# Shaping a minibinder for an acyl-CoA thioesterase

The target is an acyl-CoA thioesterase from Micrococcaceae, possibly a single domain of the full protein.

Target sequence: MTAPLTREYRAALGDVDAAGVIYFAAVFRWHEAGLSEWLIRDYEPLSHILAKGFGLPVVACSADYSDGIALDDLLQLTSRVSEIGTTSFVFETTITREGSPACSVRTKHVWTHRTDHDGFRSLPLPQGLRQSLEASNGSKGS

Starting binder, 71 residues: SMSYVELMKLMDELQELFVQLRMLAKKKDDDDDVKKEIIKVIKKMKKIQKKLEKGGYHVNFFKIIFKLLNS

The site on the target combines a helical patch (Phe24, Ala25, Phe28), a strand running from Ala60 to Tyr65, and loops bearing Asp17, Val21, Tyr23, Ser66 and Asp67. Every structure and binding outcome here comes from computation rather than experiment.

## 1. R22G

Is the predicted effect of R22G on affinity positive, negative, or null? Negative. Arg22, in the binder's first helix, forms a salt bridge with target Asp17 and rests against Val21. Glycine gives up both contacts and may also loosen the helix. New contacts from binder Gln15 and Phe18 apparently cannot compensate.

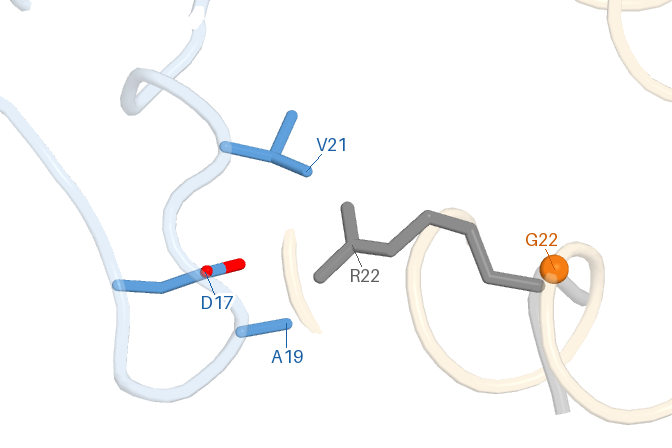
R22G beside target Asp17, Ala19 and Val21, with the old side chain in gray, the new residue in orange and the target's residues in blue. Here and below, any dashes link polar atoms that lie close in one sampled model; only those that persist from model to model count as bonds in the text.

## 2. F18A

Would F18A be expected to mature affinity? No, predicted affinity erodes sharply. Phe18, in the binder's first helix, lies against target Phe24. Alanine still touches that ring, but a methyl group probably covers too little of it.

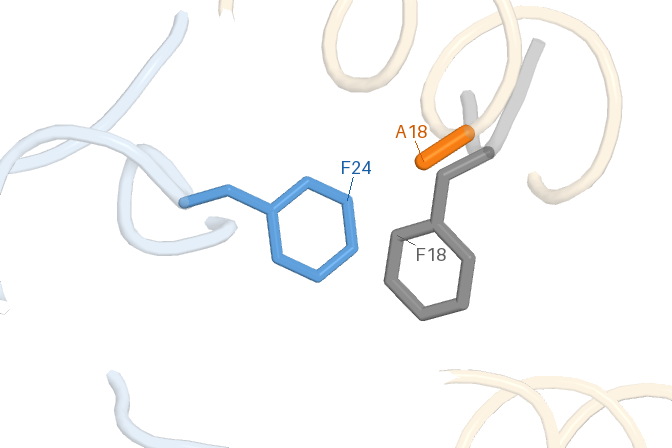
F18A beside target Phe24.

## 3. Q15M

Suppose Q15M is introduced. What happens to binding? It is predicted to weaken greatly. From the binder's first helix, Gln15 hydrogen-bonds to target Asp17 and the backbone of Phe24. Methionine lies along target Val21 through Phe24 but makes neither bond, and binder Phe61 loses contact with target Phe24. Nonpolar contact seems a poor replacement for an amide here.

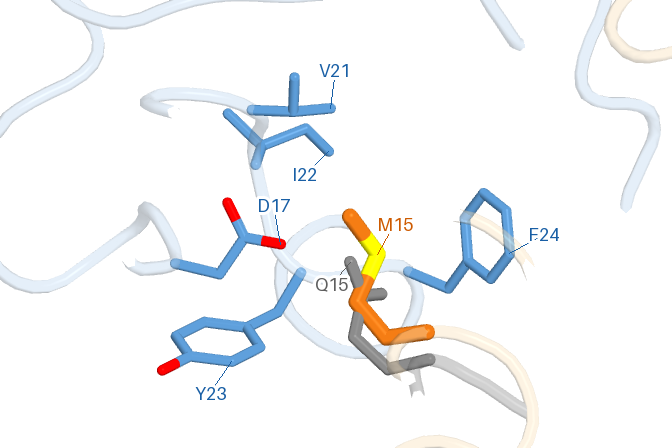
Q15M with target Asp17 and Val21 through Phe24.

## 4. L14A

Does L14A leave the target bound more firmly than the best design so far does? No, less firmly, by prediction. Both leucine and alanine reach target Phe24 from the binder's first helix, but alanine probably leaves space unfilled. Nearby binder residues gain contacts, while binder Lys67 loses its hydrogen bond to the backbone of target Ser66.

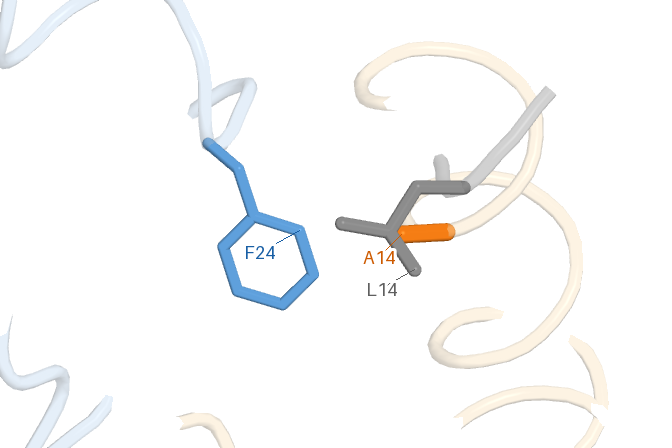
L14A next to target Phe24.

## 5. Y57L

Is the computed effect of Y57L on affinity positive, negative, or null? Essentially null. On the binder's strand, leucine meets target Phe28 and Cys61 just as tyrosine does, suggesting that neither ring nor hydroxyl is essential. The binder keeps Tyr57.

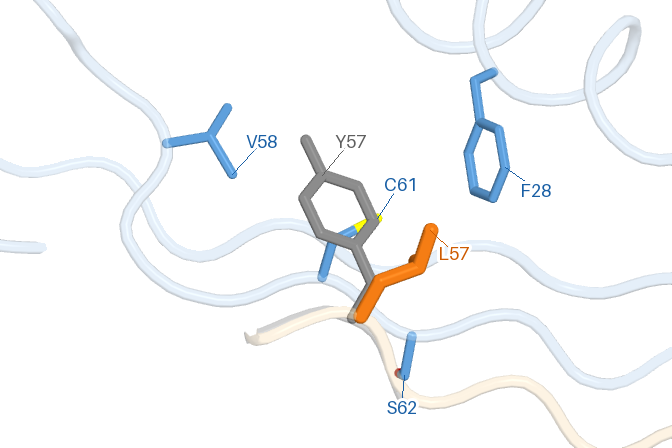
Y57L with target Phe28, Val58, Cys61 and Ser62.

## 6. G56F

Would G56F count as an affinity-maturing substitution? No, predicted affinity stays flat. Binder Gly56, in the loop before the strand, shares a backbone hydrogen bond with target Cys61. Phenylalanine preserves it and also touches target Ala60, apparently to little benefit, so glycine stays.

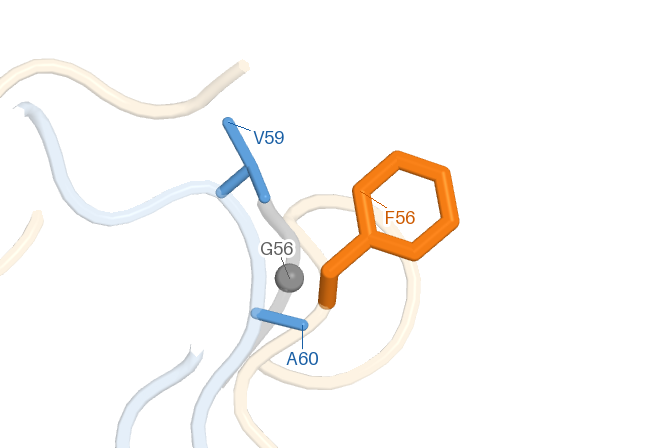
G56F near target Val59 and Ala60.

## 7. L14W

Suppose the binder carries L14W. How does binding respond? It is expected to weaken severely. Tryptophan keeps leucine's contact with target Phe24, and binder Leu7 and Gln15 gain contacts, but the bulky ring may crowd the interface. Since alanine also falls short, a medium-sized side chain seems to fit best.

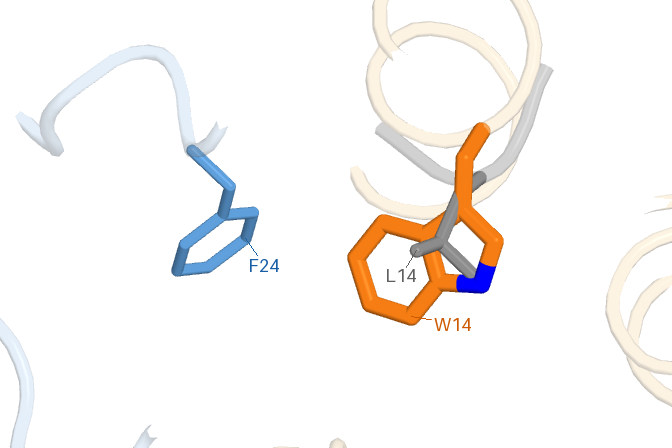
L14W against target Phe24.

## 8. K63I

Is the target held more firmly with K63I? No, the modelled hold is weaker. In the binder's third helix, either residue touches target Ser66, so the contacts do not explain the loss. A flexible, charged side chain may suit the polar surroundings better.

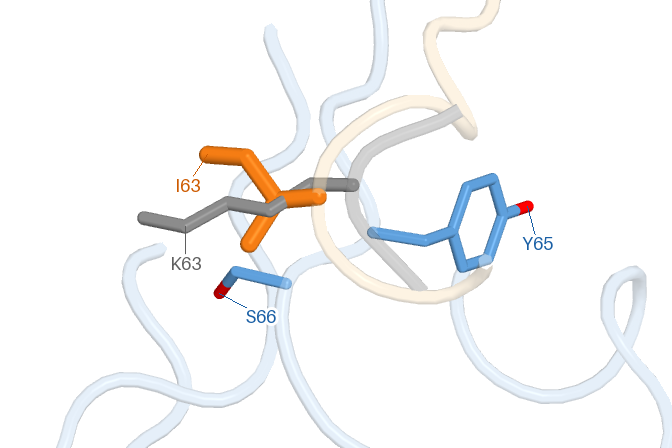
K63I beside target Tyr65 and Ser66.

## 9. Q15N

Is Q15N predicted to be positive, negative, or null for affinity? Positive. Asparagine retains the contact with target Tyr23 and the hydrogen bond to the backbone of Phe24, while releasing target Asp17. Together with the methionine mutant, this suggests that the bond to the backbone matters more, and that a shorter amide makes it more comfortably. This mutant becomes the best design so far.

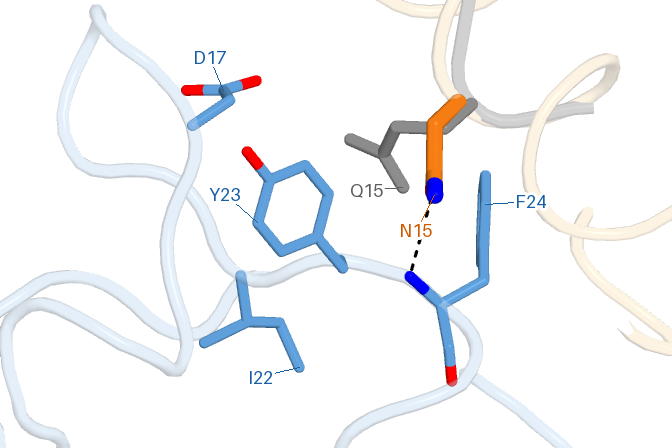
Q15N with target Asp17, Ile22, Tyr23 and Phe24.

## 10. R22Y

Would R22Y mature the affinity of the Q15N design? No, computed affinity erodes badly. Tyrosine still leans on target Val21 but cannot form the salt bridge with Asp17, and the binder's third helix loses some contacts. Binder Asn15 and Val19 now reach target Asp17, yet neutral partners seem unable to stand in for arginine's charge.

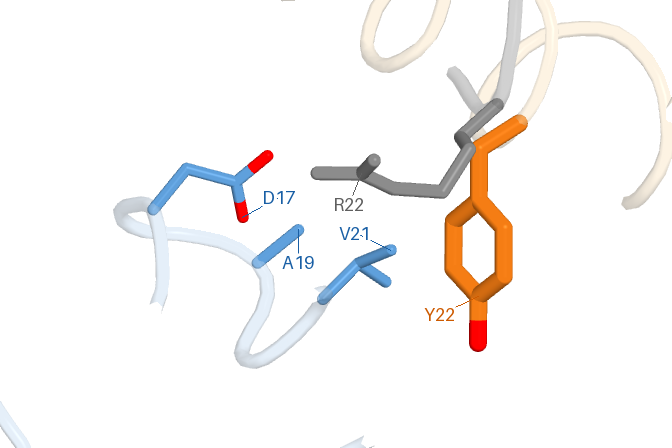
R22Y near target Asp17, Ala19 and Val21.

## 11. V59F

If V59F is introduced, what becomes of binding? It is predicted to weaken. Val59, on the binder's strand, only grazes target Phe28, Ala63 and Tyr65. Phenylalanine presses against target Cys61, Ala63 and Tyr65, but among other shifts binder Ile64 loses target Phe24. The ring may make room for itself at its neighbours' expense.

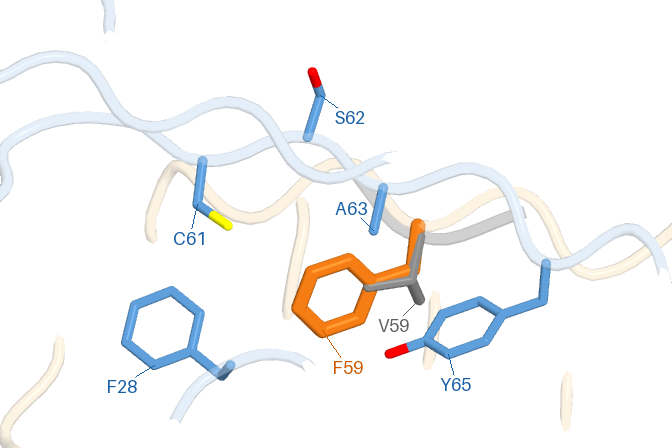
V59F among target Phe28, Cys61, Ala63 and Tyr65.

## 12. I64L

Does I64L hold the target more firmly than the best design so far? Yes, more firmly, as modelled. From the binder's third helix, leucine keeps isoleucine's contacts with target Phe24, Tyr65 and Asp67, drops Ser66, and gains a backbone hydrogen bond with Tyr65. Binder Lys67 settles against target Asp67 while losing its bond to Ser66.

Moving the side chain's branch farther from the backbone may let the chains fit together better. Q15N+I64L is carried forward.

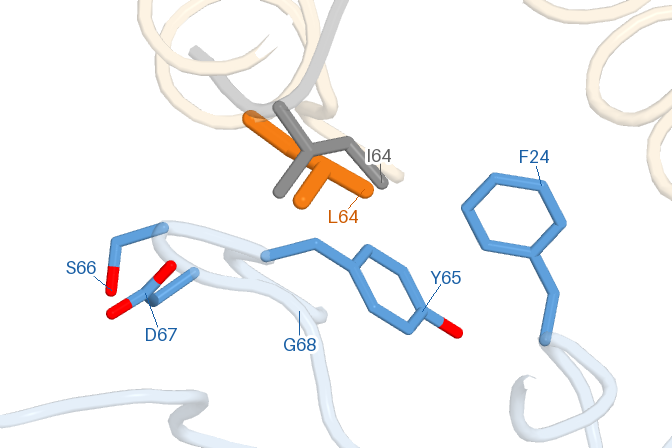
I64L with target Phe24 and Tyr65 through Gly68.

## 13. H58K

Is the expected effect of H58K on affinity positive, negative, or null? Close to null. At this position on the binder's strand, both residues touch target Ser62 and hydrogen-bond to Cys61 and Ala63. Those bonds join backbone to backbone, which probably explains the tolerance. Histidine stays.

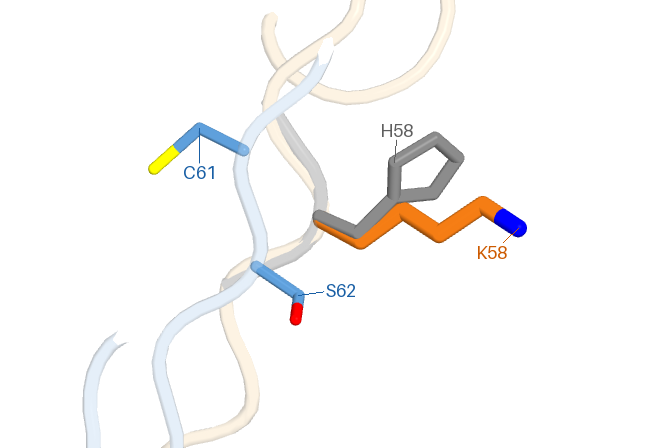
H58K alongside target Cys61 and Ser62.

## 14. M11L

Would M11L be considered affinity-maturing? No, predicted affinity falls steeply. Met11, in the binder's first helix, spans target Phe24, Ala25 and Phe28. Leucine loses Phe24, suggesting that methionine's longer, flexible chain is needed to reach across this patch.

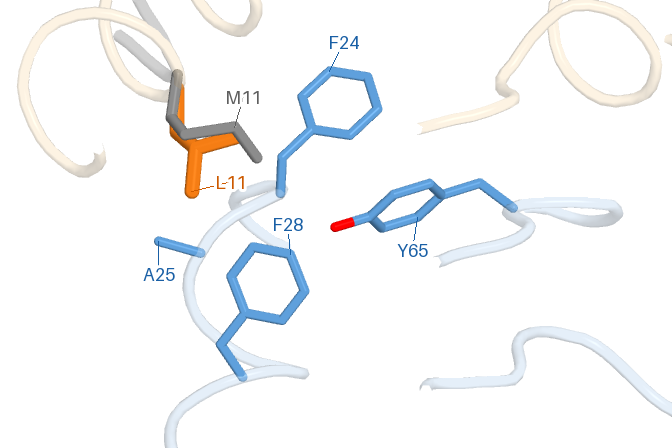
M11L with target Phe24, Ala25, Phe28 and Tyr65.

## 15. L7F

Suppose L7F is added. What happens to binding? It is expected to weaken. Leu7, early in the binder's first helix, has no lasting contact with the target, whereas phenylalanine reaches target Phe28. That added contact leaves the decline unexplained.

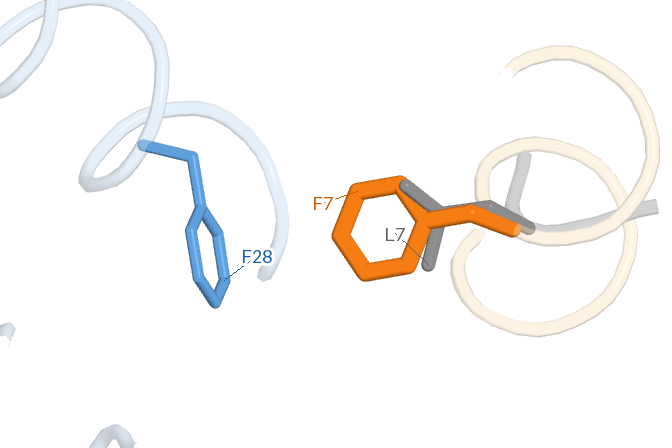
L7F near target Phe28.

## 16. F61I

Does F61I leave the target more firmly bound? No, less firmly, according to the prediction. In the loop after the binder's strand, isoleucine keeps phenylalanine's contacts with target Phe24 and Tyr65. The cost may lie nearby: despite gains elsewhere, binder Leu64 loses its backbone bond with target Tyr65, and binder Lys67 no longer nestles against target Asp67.

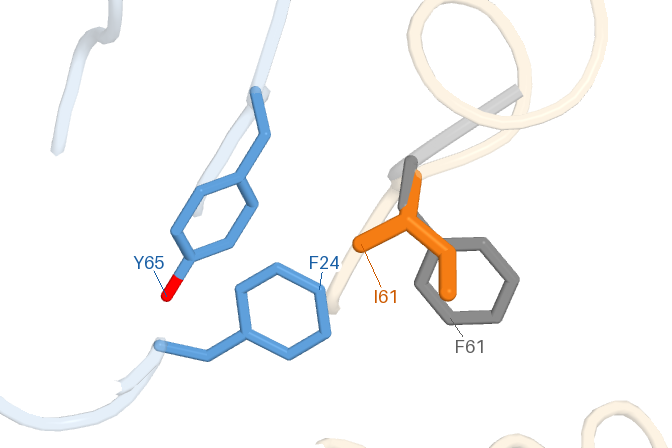
F61I beside target Phe24 and Tyr65.

## 17. F18I

Is the modelled effect of F18I on affinity positive, negative, or null? Strongly negative. Isoleucine still touches target Phe24, but binder Arg22 loses its salt bridge with target Asp17, and binder Lys67 comes near the like-charged target Arg97. As with alanine, the result suggests that the aromatic ring helps seat the helix.

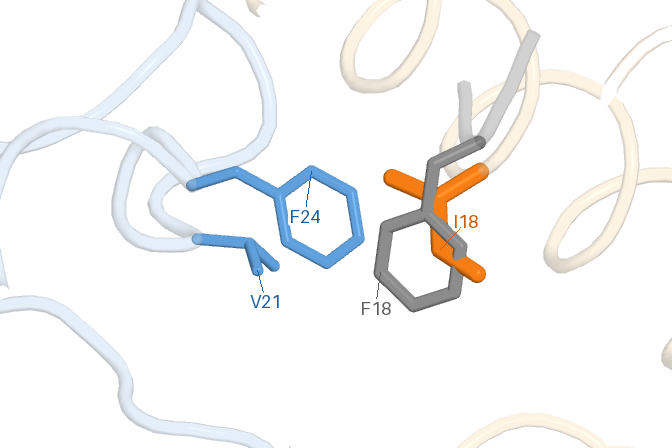
F18I with target Val21 and Phe24.

## 18. F61T

Would F61T mature affinity? No, computed affinity stays about level. Threonine maintains contact with target Phe24 and Tyr65, and binder Asn60 gains a hydrogen bond to target Asp64, as it does with isoleucine. This time the contacts of binder Leu64 and Lys67 survive, which may explain the difference. The binder keeps Phe61.

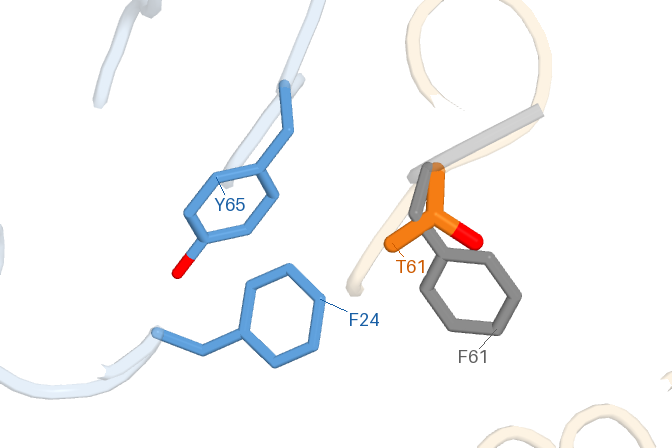
F61T next to target Phe24 and Tyr65.

## 19. N60L

Suppose N60L enters the binder's strand. How does binding fare? It is predicted to weaken greatly. Leucine retains asparagine's backbone bonds with target Ala63 and Tyr65 and its contact with Asp64, so the contacts offer no clear explanation. A greasy side chain may be a poor neighbour for that aspartate.

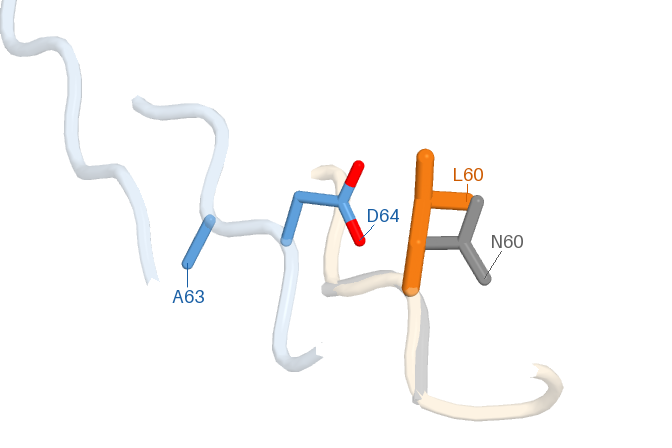
N60L beside target Ala63 and Asp64.

## The resulting design

The best design overall is Q15N+I64L, whose predicted binding is far better than the starting design's. Its interface is modelled with confidence.

Final sequence: SMSYVELMKLMDELNELFVQLRMLAKKKDDDDDVKKEIIKVIKKMKKIQKKLEKGGYHVNFFKLIFKLLNS

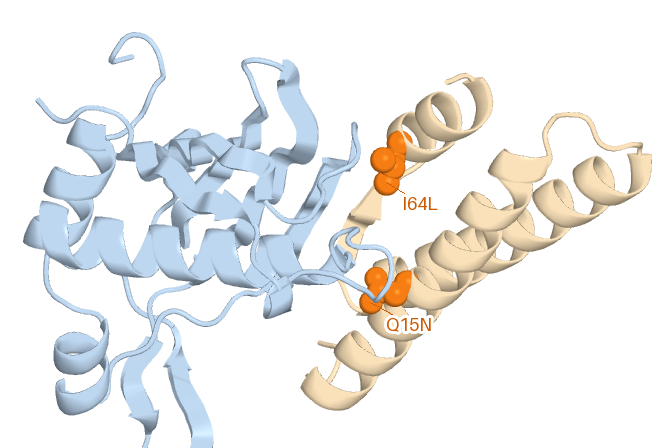
The final complex, with the target in pale blue, the binder in pale orange and the side chains of Q15N+I64L as orange spheres.

## What this target wants from a binder

The predictions favor a closely fitted hydrophobic cluster around target Phe24. On the binder, that means a flexible methionine at 11, a medium-sized leucine at 14, an aromatic ring at 18 and leucine at 64. Beside the cluster, they favor a short amide at binder position 15 to bond with the backbone of target Phe24, and arginine at binder position 22 to pair with target Asp17.

Binder positions 56, 58, 60 and 64 bond with the target strand through their backbones. The substitutions tried at binder positions 56 to 58 are tolerated, as is threonine at 61, but the predictions prefer a small valine at 59 and polar residues at 60 and 63.

They argue against replacing the binder's polar residues at 15, 22, 60 or 63 with hydrophobic ones, adding large rings at 7, 14 or 59, and placing isoleucine at 61. At this site, predicted binding improves through modest changes of length or branching that preserve a side chain's chemistry.